The target is the chloroplastic 50S ribosomal protein L5 from Pteridomonas.

Target sequence: MIKKIISQIHIPTIKKICINRCLGNLAQNKVILQKSINEFCLITGQYPRSTYAKKSISGFKLREKTLIGLTTTLRKNRMYSFLIRLIHFALPQLRDFKGFSLKQFDTFGNYHFGIKNQVIFPELNSEDIPYLFGFNISIITSITNLNENISLLKSLDFPFE

Starting minibinder: DEEEEEEDEEEEERLLKRMKDDNEDEDINKKFLKKIFKRRNMSEDERERAKEMFIKDMKKFLKRLIEFLKKMRKKKEEEEEEEEEEQ

Predicted complex (target, then binder):
Amino acid sequence: MIKKIISQIHIPTIKKICINRCLGNLAQNKVILQKSINEFCLITGQYPRSTYAKKSISGFKLREKTLIGLTTTLRKNRMYSFLIRLIHFALPQLRDFKGFSLKQFDTFGNYHFGIKNQVIFPELNSEDIPYLFGFNISIITSITNLNENISLLKSLDFPFE
Amino acid sequence: DEEEEEEDEEEEERLLKRMKDDNEDEDINKKFLKKIFKRRNMSEDERERAKEMFIKDMKKFLKRLIEFLKKMRKKKEEEEEEEEEEQ
Repeated sequence: MIKKIISQIHIPTIKKICINRCLGNLAQNKVILQKSINEFCLITGQYPRSTYAKKSISGFKLREKTLIGLTTTLRKNRMYSFLIRLIHFALPQLRDFKGFSLKQFDTFGNYHFGIKNQVIFPELNSEDIPYLFGFNISIITSITNLNENISLLKSLDFPFE
Repeated sequence: DEEEEEEDEEEEERLLKRMKDDNEDEDINKKFLKKIFKRRNMSEDERERAKEMFIKDMKKFLKRLIEFLKKMRKKKEEEEEEEEEEQ
């Protein structure tokens, strides 16, 4: 039976990572959508979920929910693998990168940041990327103290300015 | 104190080994490594070194996470002692 240290890691400082991509109107293009889905699968190892906007009803015609983006949630081993691949393999390809801002922590201590260009991920073939889309990434932690969360991410080599 | 520290070290080593083994078996890690091997046109020796490097980075990452948890527990114990002394 795994002891108290295991429970600290499994319930631990990092609970999950949410990865989102907003495609907007481009989600209606089936080629772009399918390629974006493939990119999520290559980077995260998980098939993404669709995100929908509910169109406001104007006039006499009801409209179905409109697909606007993709999202996935990483936990446990896939979360750790993603962080290692991001921090040690993808982000170092940004030569002029000075680090992420410390101001992007929310009131609960969670960290939210964006990747502007998905090409930094080596899992993706740059020849197969039709549009440059970024990702919005949210690191959800169990720690609510801002200074402790900053210390956590710094100890994991996360690049802050 | 020594016996407790030795138990914690053994538990840490077992945990690191399990997390390393679980992450080595993840399909996404295998696909990532395969892509790097093809992109860089690696020989079989280079592929084995790259696998060892990835595992080393993973072990280092997980060890730092465990060390942070220990530091946080110790800090809370010190804060509790200070509160008792102030009263």

Every structure and binding outcome here is a computer prediction, not a measurement.

## Round 1: Positions 37, 73 and 76

The binder changes F to K at position 37, R to A at 73 and K to R at 76. In the prediction, this variant looks like a worse binder than the baseline, the best design so far, which here is the starting sequence. Neither can be placed reliably on the target, so contacts offer no explanation. The substitutions are dropped.

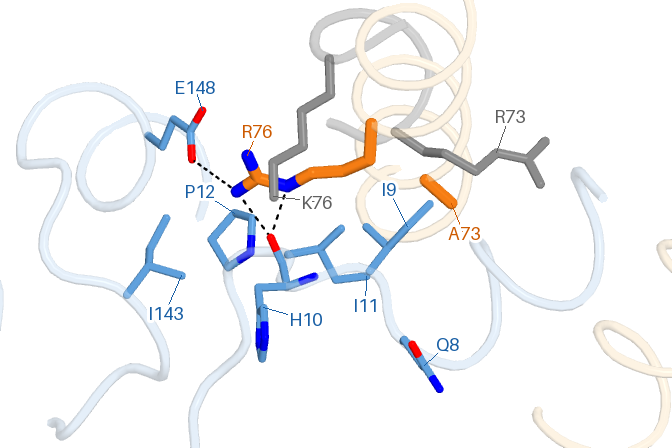
Binder positions 76 (K to R) and 73 (R to A) near target I9, H10 and E148, with old side chains gray, new ones orange and target residues blue. Each close-up shows one of several predicted models, with close polar atoms joined by dashes; the text follows the consensus of the predictions, so the two can differ.

## Round 2: Positions 18 and 25

Next come R to D at position 18 and D to N at 25. Judged against the baseline, the predicted hold on the target is firmer, and both are kept.

A defined pose now appears. Binder D18 forms a backbone hydrogen bond with target N77, while binder N25 rests against target N77 and R78 and hydrogen-bonds to S81. A neutral amide can both donate and accept hydrogen bonds, which may suit this polar patch, though either substitution could be responsible.

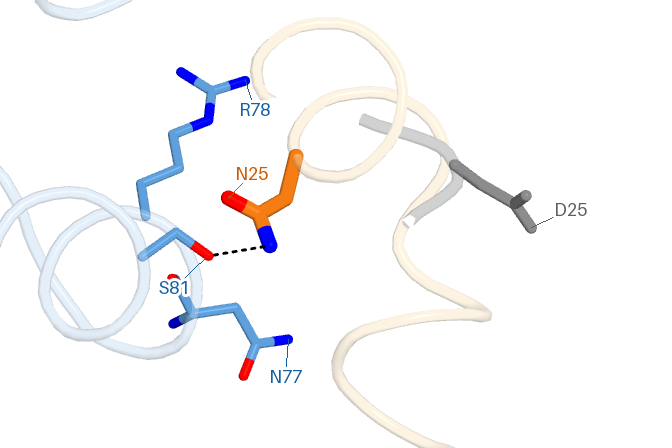
D to N at position 25 beside target N77, R78 and S81, with the old binder overlaid on the new pose.

## Round 3: Positions 64 and 68

With R to M at position 64 and F to T at 68, affinity is estimated to be far lower than the baseline's.

Binder R64 hydrogen-bonds to the backbone of target S155 and forms a salt bridge with D157, while binder F68 lies against target I143, S151 and L152. Removing both the charge and the ring leaves no dependable pose, so the baseline stays.

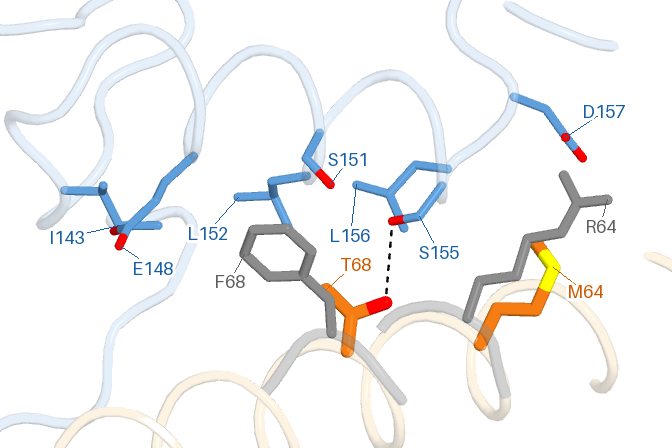
R to M at position 64 and F to T at 68, near target S151, L152, S155 and D157.

## Round 4: Positions 69 and 77

Changing L to K at position 69 and E to I at 77 gives what looks, in the model, like a far better binder. It becomes the baseline.

Binder L69 only grazes target I11 and T13, whereas K69 settles against I11, plausibly using its long hydrocarbon stem. Binder I77 reaches target I9, where the glutamate had no lasting contact. Binder F68 and M72 also gain target P12. Better nonpolar packing along this stretch seems to outweigh losses elsewhere, including binder K75's salt bridge to target E148.

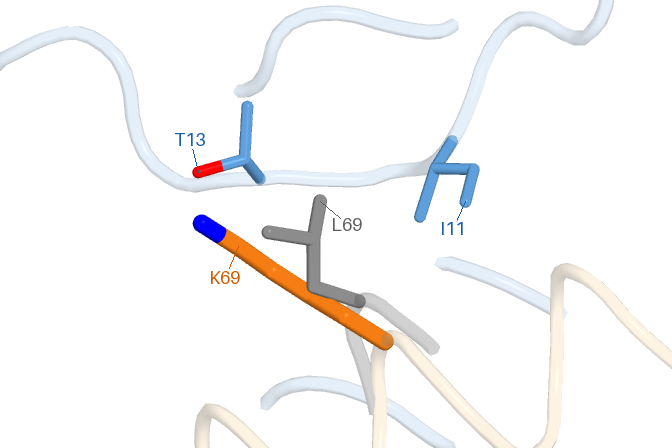
L to K at position 69, beside target I11 and T13.

## Round 5: Positions 28 and 73

This round tries I to H at position 28 and R to A at 73. The modelled hold is looser than the baseline's, and neither is kept.

Binder I28 touches target G45, and histidine adds T44, R85 and a hydrogen bond to the L42 backbone. Meanwhile, binder position 73 trades target I11 for I9, and binder F68 and M72 lose target P12. That shift may cost more than the histidine adds.

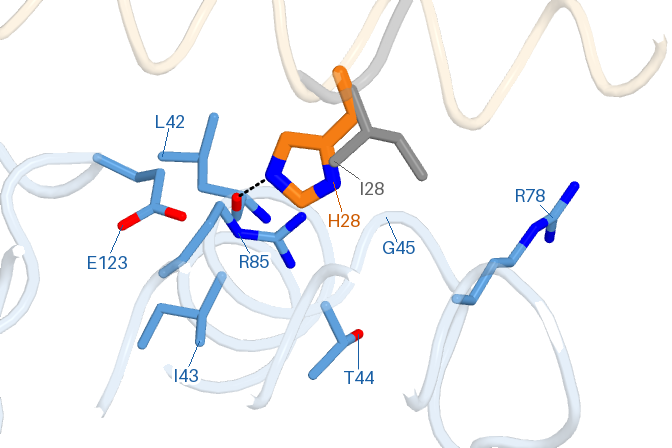
I to H at position 28, near target L42, T44, G45 and R85.

## Round 6: Positions 54, 73 and 80

Methionine goes in throughout: F to M at position 54, R to M at 73 and E to M at 80. Estimated affinity falls below the baseline's, so all are dropped.

Binder F54 spans target R85 and F89, but methionine retains only F89, perhaps for lack of a broad, flat ring. Binder position 73 moves from target I11 to I6, and position 80 loses its faint touch on target I5. Target P12 again slips away from binder F68 and M72.

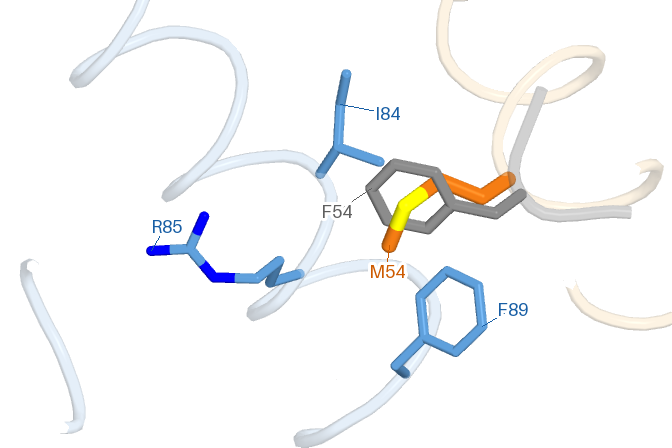
F to M at position 54, beside target I84, R85 and F89.

## Round 7: Positions 25 and 61

With N to Q at position 25 and F to V at 61, the computed variant looks like a far worse binder than the baseline. It finds no reliable pose and is discarded.

Binder F61 nestles among target Y80, L83, I84 and L156, a hydrophobic patch that valine is probably too small to fill. The longer glutamine may also spoil binder N25's hydrogen bond to target S81.

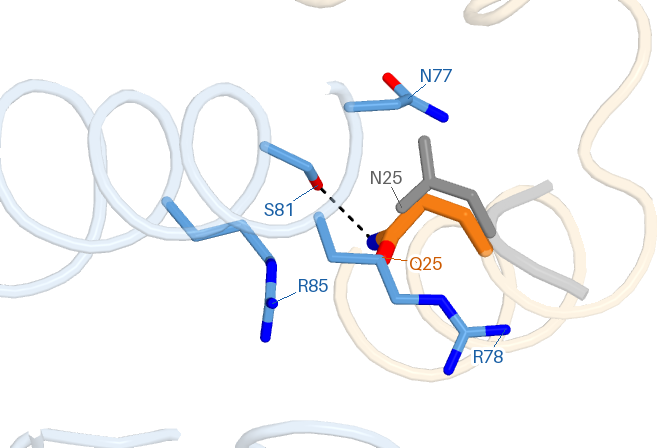
N to Q at position 25, near target N77, R78 and S81.

## Round 8: Positions 15, 36 and 76

The substitutions are L to M at position 15, I to M at 36 and K to R at 76. The predicted hold is firmer than the baseline's, and all carry forward.

Local contacts explain little. Binder position 15 still has no stable partner, and M36 meets target F89 and P122 as isoleucine did. Binder R76 keeps lysine's links to the target's H10 backbone and E148, but loses I9. The benefit may arise elsewhere: binder R39 gains target V119 and the F121 backbone, and binder K60 pairs with target D157.

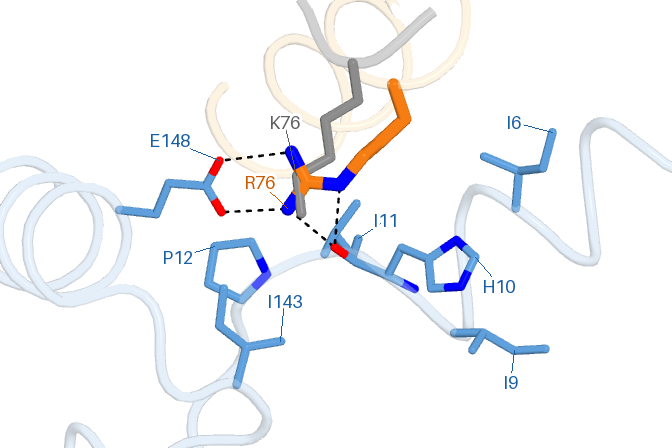
K to R at position 76, near target I9, H10 and E148.

## Round 9: Positions 54 and 64

After F to Y at position 54 and R to I at 64, estimated affinity is close to that of the baseline, which stays.

Binder Y54 keeps target F89, exchanges R85 for I84 and hydrogen-bonds to S81. Binder I64 gives up the salt bridge to target D157 but lies against S155 and L156. That bridge thus appears dispensable here, which makes the loss of F68 the stronger suspect in round 3.

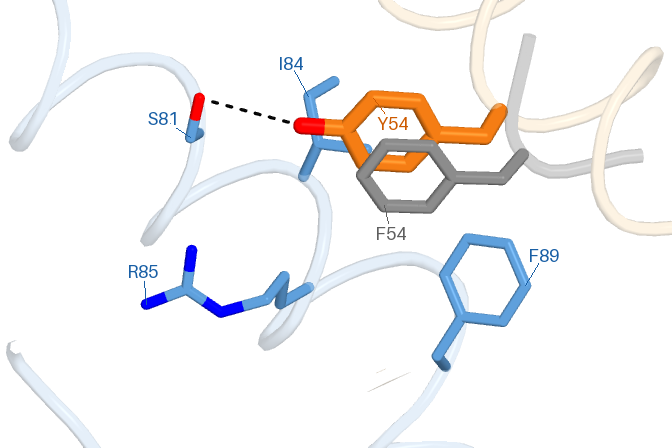
F to Y at position 54, beside target S81, I84, R85 and F89.

## Round 10: Positions 28 and 69

Here the binder takes I to Y at position 28 and K to I at 69. The model makes it look like a far worse binder than the baseline, and it is set aside.

No convincing pose remains. Tyrosine may be too bulky where binder I28 meets target G45 and R78, and branched isoleucine may not reach target I11 as binder K69 does.

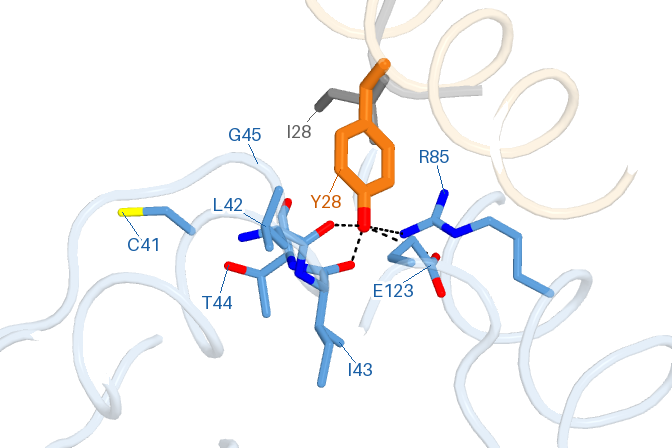
I to Y at position 28, near target T44, G45 and R85.

## Round 11: Positions 28 and 70

I to H at position 28 returns, now with K to M at 70. The computed hold is looser, so the baseline stands.

Binder H28 gives up target G45 and R78 while hydrogen-bonding to E123 and the L42 and I43 backbones. Yet binder F68 loses target P12 and S155, as in round 5. Since binder position 70 has no persistent contact either way, histidine is the likelier cause, despite its extra hydrogen bonds.

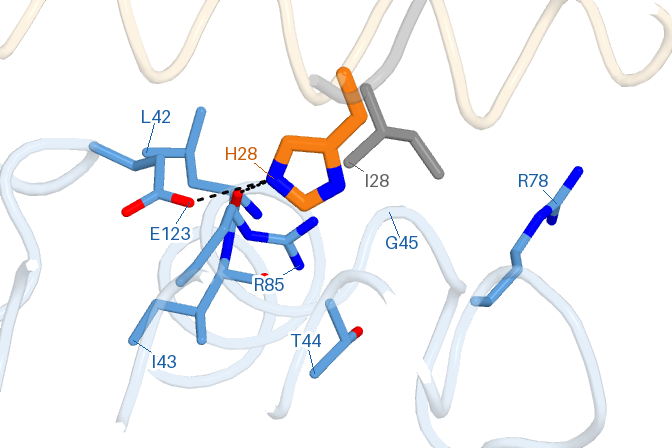
I to H at position 28, near target L42, I43 and E123.

## Round 12: Positions 32, 54 and 68

This variant carries F to I at position 32, F to M at 54 and F to L at 68. Its affinity is estimated to be far below the baseline's, and it is dropped.

Binder F32 covers target R85, F89, P122 and E123, with binder F54 sharing R85 and F89. Binder F68 sits on target P12, S151, L152 and S155. Without these rings the pose becomes uncertain, suggesting that greasy side chains alone cannot replace their combined shape.

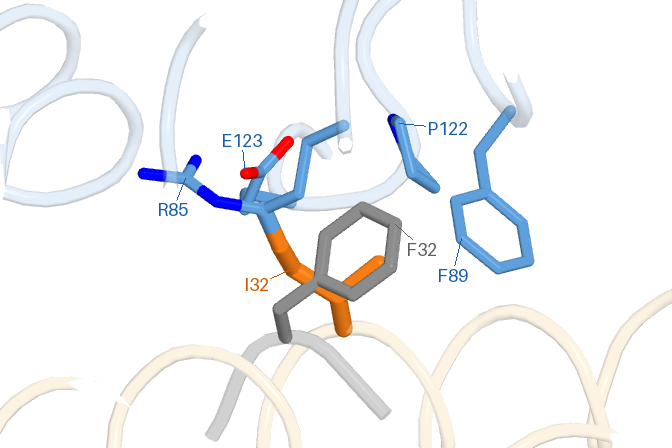
F to I at position 32, beside target R85, F89, P122 and E123.

## Round 13: Positions 64 and 67

With R to K at position 64 and E to R at 67, the predicted binder looks neither better nor worse than the baseline, which is retained.

Binder K64 preserves the salt bridge to target D157, though arginine's contacts with S155 go, as does binder K60's bridge. Position 67 stays out of steady contact. Either positive side chain seems acceptable at 64.

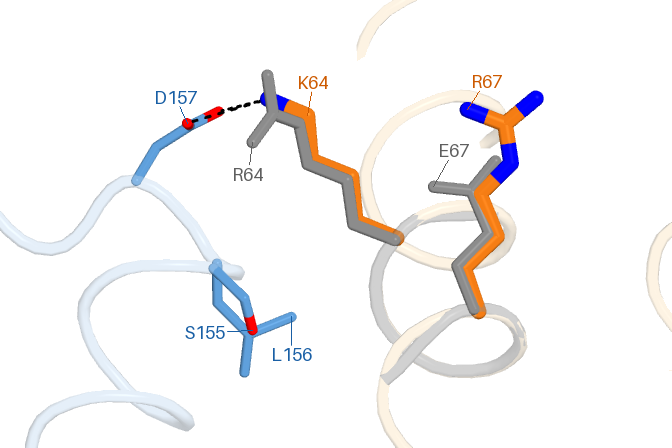
R to K at position 64 and E to R at 67, with target S155, L156 and D157.

## Round 14: Positions 35 and 39

Changing K to L at position 35 and R to D at 39 makes the modelled hold far looser than the baseline's. Neither is kept.

Binder L35 still touches target E123, so suspicion falls on position 39. Binder R39 hydrogen-bonds to the target's V119 and F121 backbones and leans on P122. Aspartate is short, cannot donate those bonds and merely brushes target N125. Binder N29 also loses its hydrogen bond to target R85.

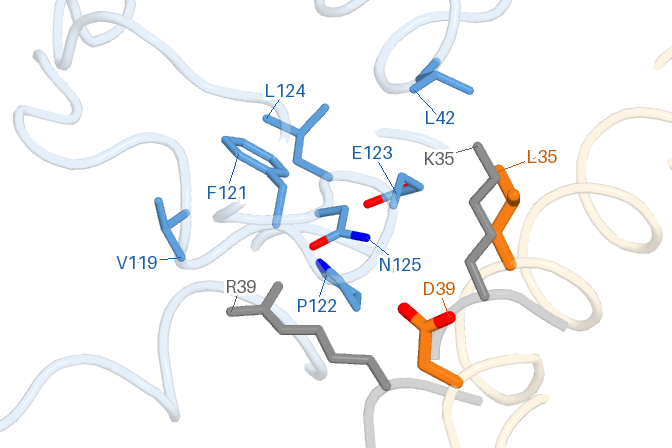
K to L at position 35 and R to D at 39, near target V119, F121, P122 and E123.

## Round 15: Positions 50 and 61

With A to V at position 50 and F to D at 61, estimated affinity is far lower than the baseline's, and the variant is rejected.

Its placement becomes unreliable. Binder A50 has no regular target contact, so the likelier problem is a charge replacing binder F61 against target Y80, L83, I84 and L156. As in round 7, removing this ring accompanies a collapse.

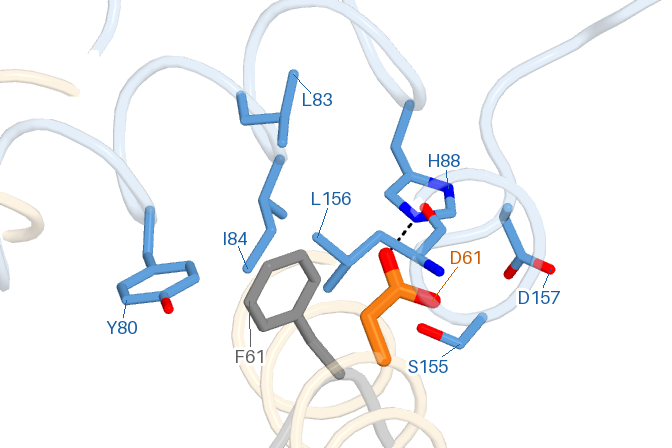
F to D at position 61, beside target Y80, L83, I84 and L156.

## What the predictions favor

The best design comes from round 8 and carries the substitutions of rounds 2, 4 and 8. It has a confidently modelled interface and is predicted to bind far better than the start.

Final sequence: DEEEEEEDEEEEERMLKDMKDDNENEDINKKFLKKMFKRRNMSEDERERAKEMFIKDMKKFLKRLIEFKKKMRKKRIEEEEEEEEEQ

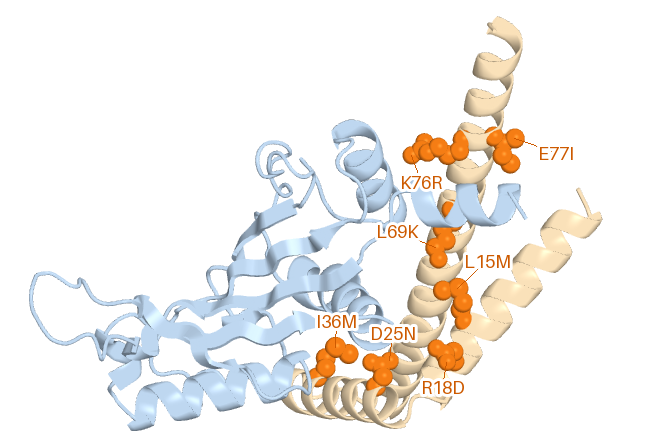
The final complex, with the target pale blue, the binder pale orange and side chains that differ from the start as orange spheres.

Since substitutions always come in groups, individual preferences remain inferences. The predictions favor an aromatic framework: binder F61 in the target's Y80, L83, I84 and L156 patch, binder F68 against target P12 and L152, and binder F32 and F54 over target F89. Tyrosine appears tolerable at 54.

Around these, they favor a short amide at binder position 25 for target S81, and a long hydrogen-bond donor at 39 for the target's V119 and F121 backbones. Binder K69 and R73 lay long side chains against target I11, and binder R76 pairs with target E148. Position 64 seems more forgiving, accepting arginine, lysine or isoleucine in the combinations tried.

The predictions argue against giving up the aromatic rings, putting aspartate at binder position 39 or 61, and replacing the compact I28 with histidine or tyrosine.